Dihydroneopterin aldolase, here from an archaeon, is an enzyme of pterin cofactor biosynthesis. Its sequence is: MPGDRETLADSRFRCNDRERACFEAGIKMATIYHQFVGTPFCERNVGDLEKTIAECIKVQPYVRDAEVSIRRGCGDKEDQYSYTSLTGDMIDATVVVELGGASVKAVMRYDAELGYPLMYIEDIQ

The binder is a nanobody of 120 residues, followed through a ranked series of variants that begins with: QVQLQESGGGLVQPGGSLRLSCAASGFTVSKAIMYWVRQAPEKGLEWVSTIFPDDGNTYYKDSVKGRFTVSRDNAKNTLYLQMNSLKPEDAAQYYCAALVWTKGGGHSYRGQGTQVTVSS

Predicted structure:
Amino acid sequence: MPGDRETLADSRFRCNDRERACFEAGIKMATIYHQFVGTPFCERNVGDLEKTIAECIKVQPYVRDAEVSIRRGCGDKEDQYSYTSLTGDMIDATVVVELGGASVKAVMRYDAELGYPLMYIEDIQ
Amino acid sequence: QVQLQESGGGLVQPGGSLRLSCAASGFTVSKAIMYWVRQAPEKGLEWVSTIFPDDGNTYYKDSVKGRFTVSRDNAKNTLYLQMNSLKPEDAAQYYCAALVWTKGGGHSYRGQGTQVTVSS
Repeated sequence: MPGDRETLADSRFRCNDRERACFEAGIKMATIYHQFVGTPFCERNVGDLEKTIAECIKVQPYVRDAEVSIRRGCGDKEDQYSYTSLTGDMIDATVVVELGGASVKAVMRYDAELGYPLMYIEDIQ
Repeated sequence: QVQLQESGGGLVQPGGSLRLSCAASGFTVSKAIMYWVRQAPEKGLEWVSTIFPDDGNTYYKDSVKGRFTVSRDNAKNTLYLQMNSLKPEDAAQYYCAALVWTKGGGHSYRGQGTQVTVSS
């Protein structure tokens, strides 16, 4: 039964709710970074892709909220190409995980000084 | 046990039409990003068209816009690509593809493809 499996899985964690919430937020960030790679999109449909990724993450365990923004260079040139394949370094994301009494906000954001998208915990309550 | 099975390819003259079908099982097409890609000999994969989950917004590569129509039949769990005014440059292996989300995460799938040949 699903409830029995959840209870058994919970018994494996040797950490408090806050620590587990951070762990779960990290898993969701990695999922966003990797599991949409290769999806074709264009300037006209990037908004639908952003919304769809966010909705997909929101249905995962412990996720209260998610926002996704796909970073593009200077924007798609209207005269050059019809589509781009999504890579993880194009994605900015925010995920809020609630587990027990804990709430964690994690972000993935491209940092120009580092030259890559940094995933980090922005807030823990 | 997600499966995607394309059909409907064949030989057609320039200006002709074909309708490709992609029968899906193991997930609900209306809840996935469904799209078509194609590959001509010695070329990379080229995106053709996408239909988004739920509202069903559709998008096309510029070179096929106005000639191709992507659609789905939710009762049959099937994706379609209606191809009109076919040109020699449309000849390719066409693949149905899906990005499917479940409780365990997101997964990408692609079918075996169906061949479209355009010749006089």

The site on the target combines helical residues (T31, Q35, F36, D48, L49, T52, C56, V59), strand residues (T39, P40) and loop residues (C42, R44, N45, Q60, P61, Y81, Y83). Numbering is sequential along each chain and follows no antibody scheme. All structures and binding effects are computed rather than measured. Each step makes replacements in the parent sequence, the best binder so far, and is judged against it.

The first step, Y35->L with P53->Q, pushes predicted binding downward. In the parent, Y35 of CDR1 rests on target P40, and P53 of CDR2 on target T52. Aromatic rings stack well on proline, which leucine cannot imitate, while glutamine is longer and more flexible than the proline it replaces. The variant cannot be placed reliably on the target, and either change could be responsible. Neither is kept.

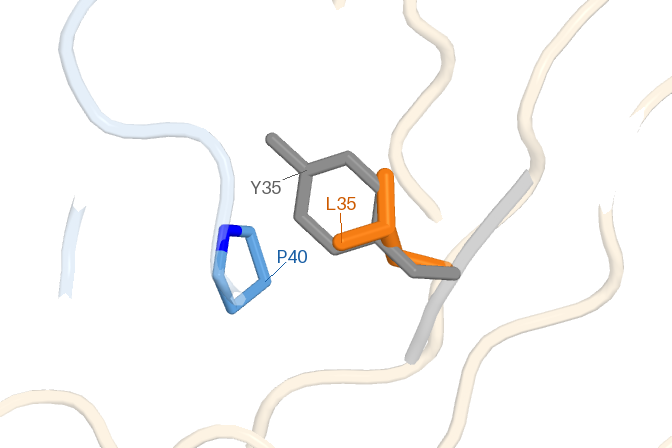
Y35->L laid onto the parent's pose near target P40, with the old side chain gray, the new one orange and the target blue. Only one of the repeated predictions is pictured each time, with dashes for its possible hydrogen bonds; the text follows the consensus of the predictions, so the two can differ.

When Y59->T and S108->E are introduced, modelled binding is weakened. Y59 of CDR2 lies against target R44, N45 and D48 and hydrogen-bonds to D48, a reach that threonine probably lacks. S108 of CDR3 only grazes target Q35. The variant's binding geometry is uncertain, so the effect of the glutamate is unknown, and the parent stands.

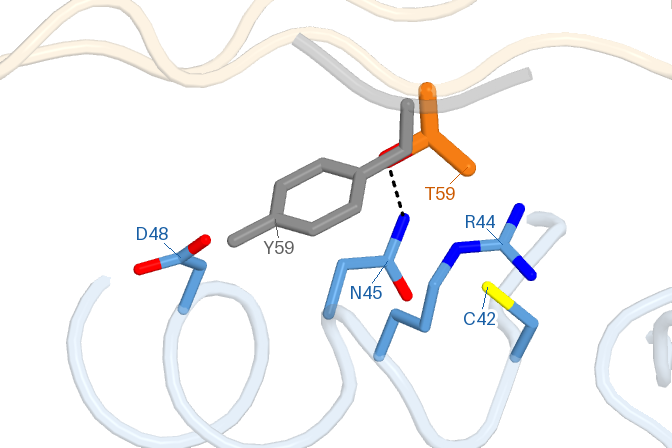
Y59->T beside target C42, R44, N45 and D48.

For the variant with F52->V, G105->I and S108->P, predicted affinity falls. The ring of binder F52 covers target N45, D48 and L49, more surface than valine is likely to span. In CDR3, G105 lightly touches target Q35 and Q60, and S108 brushes Q35, but removing a glycine and adding a proline could also reshape the loop. No dependable structure separates these explanations, and the variant is set aside.

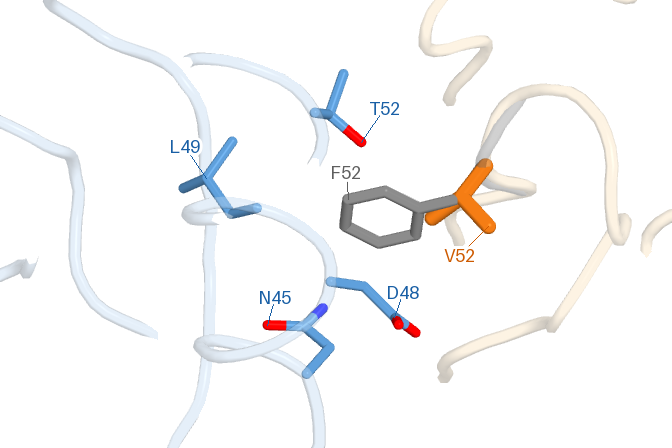
F52->V laid onto the parent's pose, with target N45, D48, L49 and T52.

Taken together, F52->Y, Y59->N and G104->D are a loss for computed binding. Tyrosine keeps the ring at binder position 52 but adds a hydroxyl that needs water or a partner. Asparagine is probably too short to reproduce the packing of Y59 and its bond to target D48, and aspartate adds charge where G104 skims target Q60. These are inferences, since the variant has no settled placement. The starting sequence remains the parent.

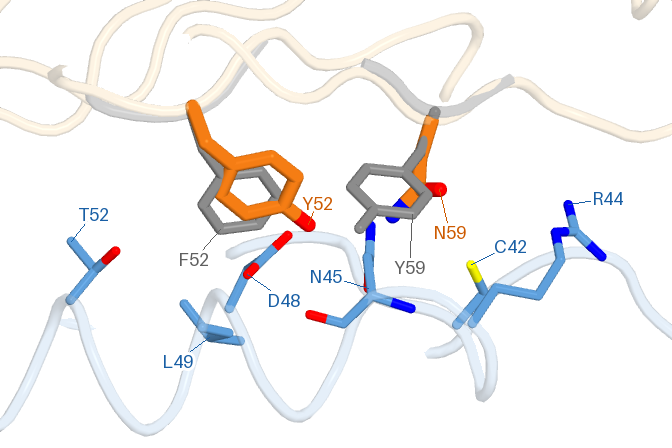
F52->Y and Y59->N laid onto the parent's pose, with target C42, R44, N45, D48, L49 and T52.

The pair L99->I and G106->V is a predicted winner by a large margin and gives the new parent sequence. Binder I99 keeps the contact with target F36 and adds T39. G106 offered a backbone hydrogen bond to target Q35, whereas V106 nestles against target T31, Q35, F36 and C56. Binder W101 meanwhile gives up target T31, F36 and I57 and gains T52. Valine appears to fill a largely nonpolar patch that glycine cannot, although neither replacement is tested alone.

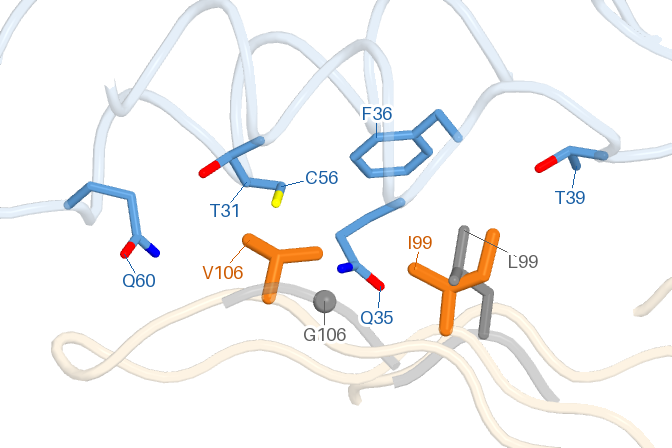
G106->V and L99->I among target T31, Q35, F36, T39, C56 and Q60.

With K103->L, predicted binding weakens, and the lysine stays. Either side chain at this CDR3 position makes only glancing contact with target V59, Q60 and P61, so the contacts do not explain the result. A charged residue may simply suit the edge of the interface better than a hydrophobic one.

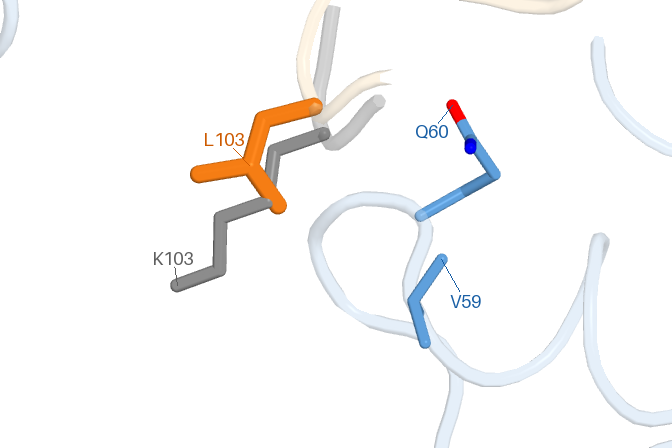
K103->L near target V59 and Q60.

Combining I33->H, F52->R and G105->S pushes modelled binding sharply downward. In the parent, I33 of CDR1 leans on target T52, F52 covers target N45, D48 and L49, and G105 now has a backbone hydrogen bond to target Q60. Arginine might in principle pair with target D48, but no reliable complex emerges. Polar groups in place of hydrophobic packing are a plausible cause, and the parent is retained.

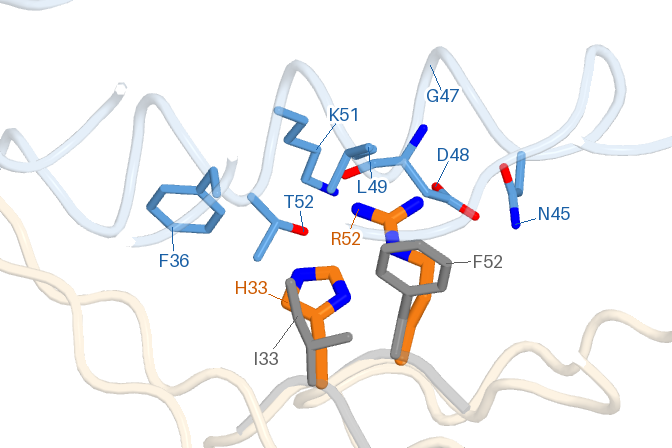
F52->R and I33->H laid onto the parent's pose, with target F36, N45, G47, D48, L49, K51 and T52.

When I33->F, Y35->T and F52->Y enter the parent sequence, predicted binding is greatly weakened. Binder F33 meets target T39 and L49 instead of T52, while Y52 keeps target D48 and L49 but trades N45 for T52. T35 loses the tyrosine's contact with target P40 and finds no lasting substitute. Framework W47 also loses a backbone hydrogen bond to target Y83, and binder I99 parts from T39. The disturbance thus spreads beyond the replaced residues, none of which is carried forward.

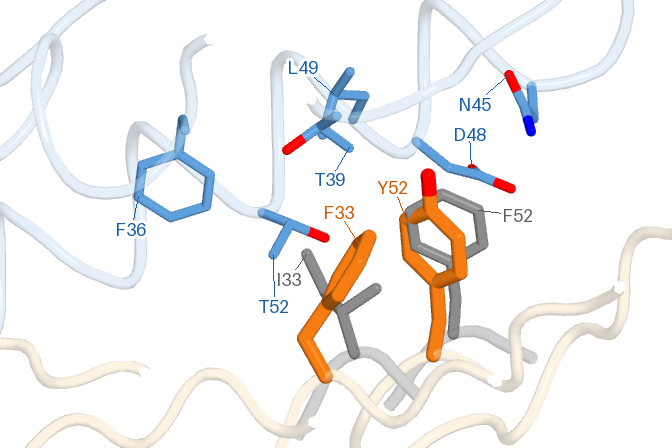
F52->Y and I33->F with target F36, T39, N45, D48, L49 and T52.

For the I33->T variant, computed affinity falls steeply, and the parent stands. Threonine is branched like isoleucine but is smaller and carries a hydroxyl. The variant's position on the target is unresolved, yet this lone replacement suggests that binder position 33, next to target T52, needs nonpolar bulk.

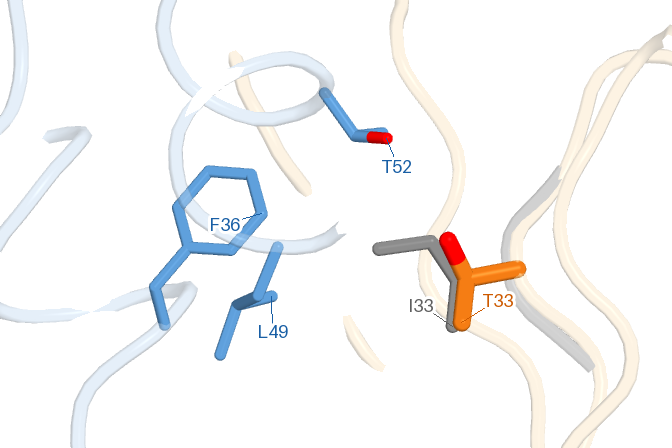
I33->T laid onto the parent's pose, with target F36, L49 and T52.

The replacement W101->I amounts to a large loss for predicted binding and is dropped. The CDR3 tryptophan spans target T52 and C56, a helical turn apart, whereas isoleucine reaches only C56. Hydrophobicity alone seems insufficient here, and the breadth of the indole ring probably matters.

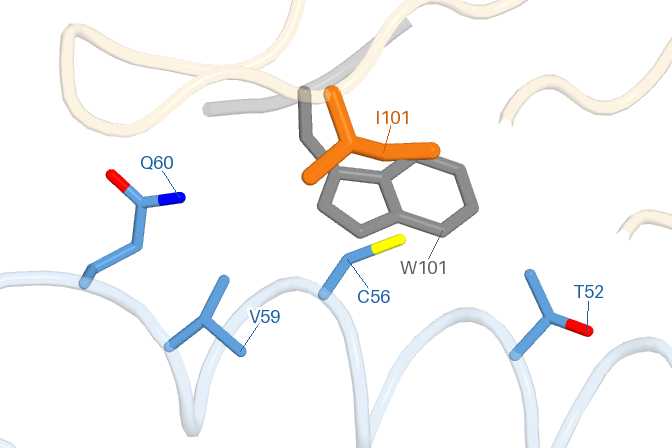
W101->I beside target T52, C56, V59 and Q60.

The set I33->L, T102->S and S108->L is a winner for modelled binding and becomes part of the parent sequence. Binder L33 exchanges firm contact with target T52 for light contact with T39, L49 and T52. S102 preserves the threonine's backbone hydrogen bond to target Q60. L108 merely brushes target Q35, with which the parent's serine had a backbone hydrogen bond, and binder I99 loses target T39. The contacts, which mostly loosen, do not account for the gain.

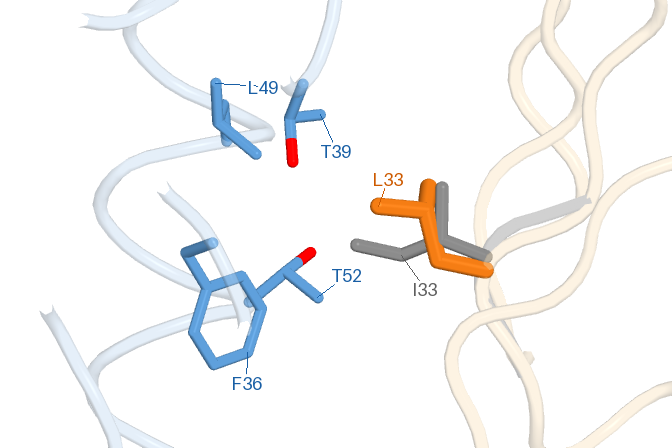
I33->L with target F36, T39, L49 and T52.

With I99->K and W101->F, predicted binding weakens severely, and the parent is unchanged. Lysine would bring a charge to where binder I99 meets target F36, and burying an unpaired charge is costly. Phenylalanine offers less ring surface than W101 lays across target T52 and C56. Either could contribute, but there is no trustworthy model of the bound variant.

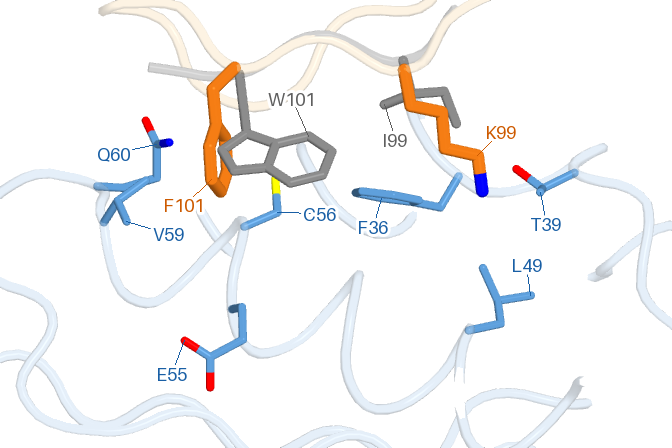
I99->K and W101->F laid onto the parent's pose, with target F36, T39, L49, E55, C56, V59 and Q60.

On its own, L108->S pushes computed binding upward and is carried forward. Where leucine only grazed target Q35, the restored serine hydrogen-bonds to it through both backbone and side chain, and binder W101 gains contact with target V59. A small polar residue appears to suit the glutamine amide. The result also implies that the earlier gain came from I33->L, T102->S or both.

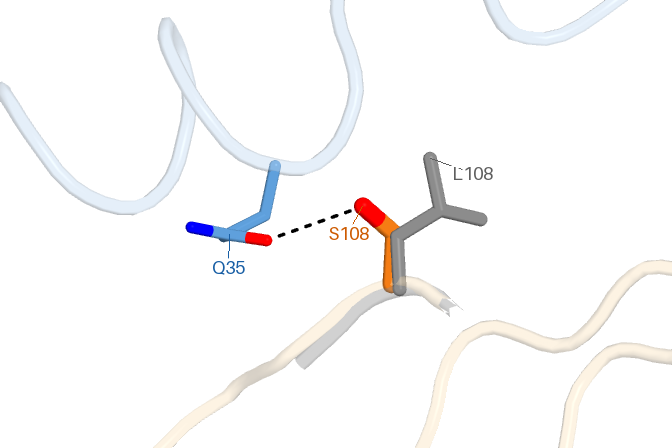
L108->S beside target Q35.

When P53->Y and W101->Y are introduced, modelled binding is much weakened. Binder Y53 still touches target T52, as proline did, but Y101 holds only target C56 and V59, letting go of T52. The nanobody shifts on the site, and its N57 loses a hydrogen bond to target D48. Added bulk at position 53 or the smaller ring at 101 could cause the shift, and neither is adopted.

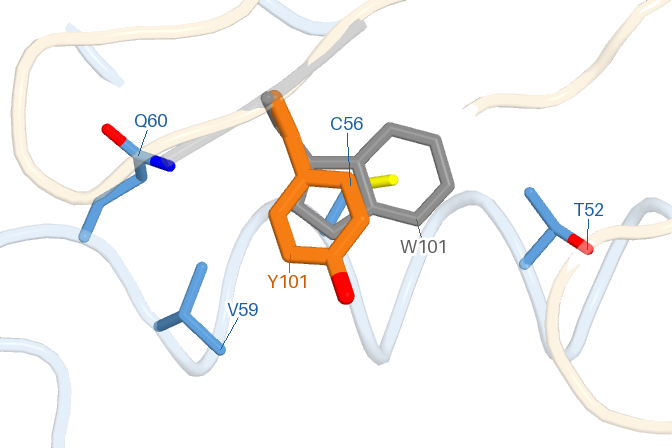
W101->Y with target T52, C56, V59 and Q60.

For the variant carrying F52->I and Y59->R, predicted affinity falls far below that of the parent, which is retained. Together these CDR2 rings cover target R44, N45, D48, L49 and T52, and both are removed. Arginine at 59 would also lie near the like charge of target R44, perhaps offsetting any attraction to D48, though its actual placement is uncertain.

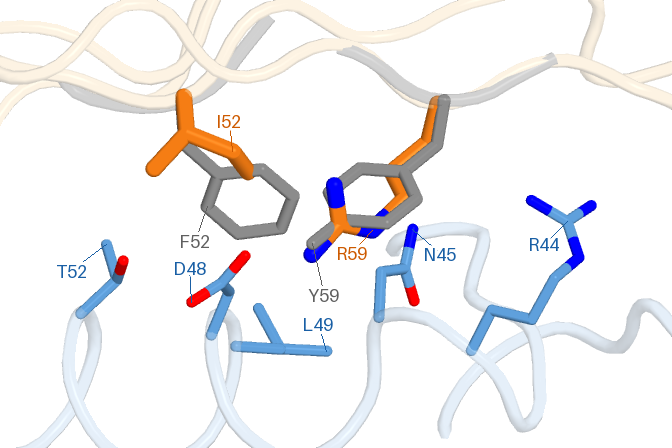
Y59->R and F52->I laid onto the parent's pose, with target R44, N45, D48, L49 and T52.

Together, L33->I and F52->G are a heavy loss for computed binding and are discarded. Glycine leaves no side chain to cover target N45, D48, L49 and T52, and no convincing bound arrangement is found. Because earlier parents tolerate isoleucine at binder position 33, the missing ring is the likelier main cause.

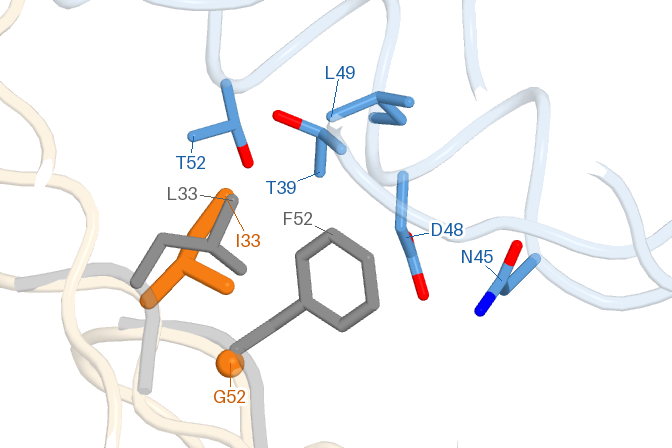
L33->I and F52->G laid onto the parent's pose, with target T39, N45, D48, L49 and T52.

The pair L33->I and K103->E loses to the parent in predicted binding and is not kept. Binder I33 regains close contact with target T52, but W101 slips off target V59. E103 skims target V59, Q60 and P61 just as lysine did. Either the charge reversal or the altered packing could be at fault.

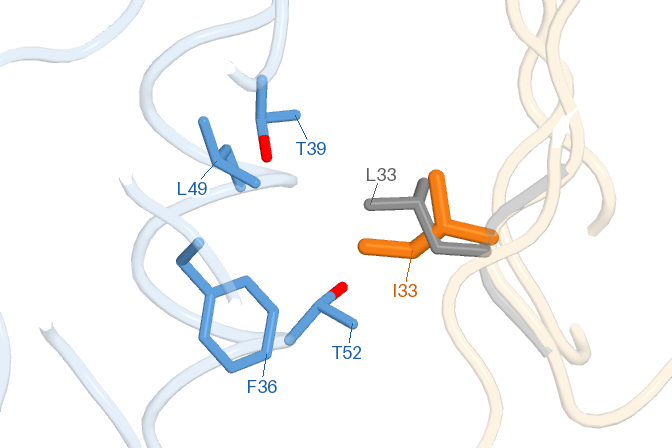
L33->I with target F36, T39, L49 and T52.

The best design of the series carries I33->L, L99->I, T102->S and G106->V. It is predicted to bind far better than the start, and its interface is modelled with confidence. Its sequence is: QVQLQESGGGLVQPGGSLRLSCAASGFTVSKALMYWVRQAPEKGLEWVSTIFPDDGNTYYKDSVKGRFTVSRDNAKNTLYLQMNSLKPEDAAQYYCAAIVWSKGGVHSYRGQGTQVTVSS

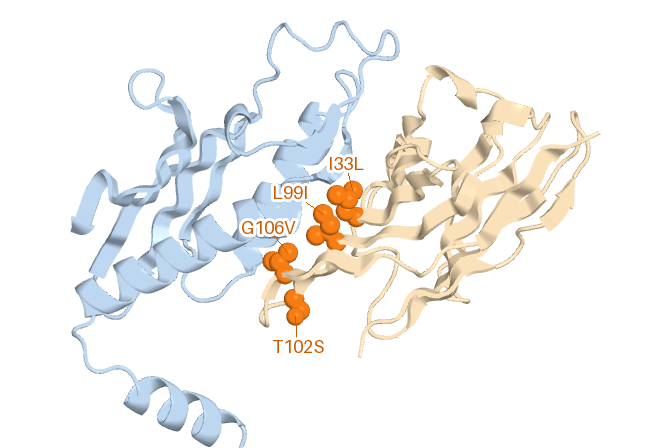
The final complex, with the target pale blue, the binder pale orange and the side chains that differ from the start as orange spheres.

Against this target, the predictions favor a binder built around aromatic contacts. Binder F52 covers target N45, D48, L49 and T52, Y59 lies along target R44 and N45, and W101 spans target T52, C56 and V59. Binder Y35 and W47 meet target P40, with W47 extending to C42 and Y83. Aliphatic side chains complete the packing: I99 and V106 around target F36, and leucine or isoleucine at position 33, with leucine in the best design.

The favored polar contacts join binder N57 and Y59 to target D48, and S108 to target Q35. Backbone hydrogen bonds link binder S102 and G105 to target Q60, and framework D62, never varied here, forms a salt bridge with target R44.

The predictions argue most directly against a smaller side chain at binder position 101, threonine at 33, and leucine at 103 or 108. On the weaker evidence of combined replacements, they also favor keeping the rings at 35, 52 and 59, the proline at 53 and the glycine at 105, and leaving position 99 uncharged.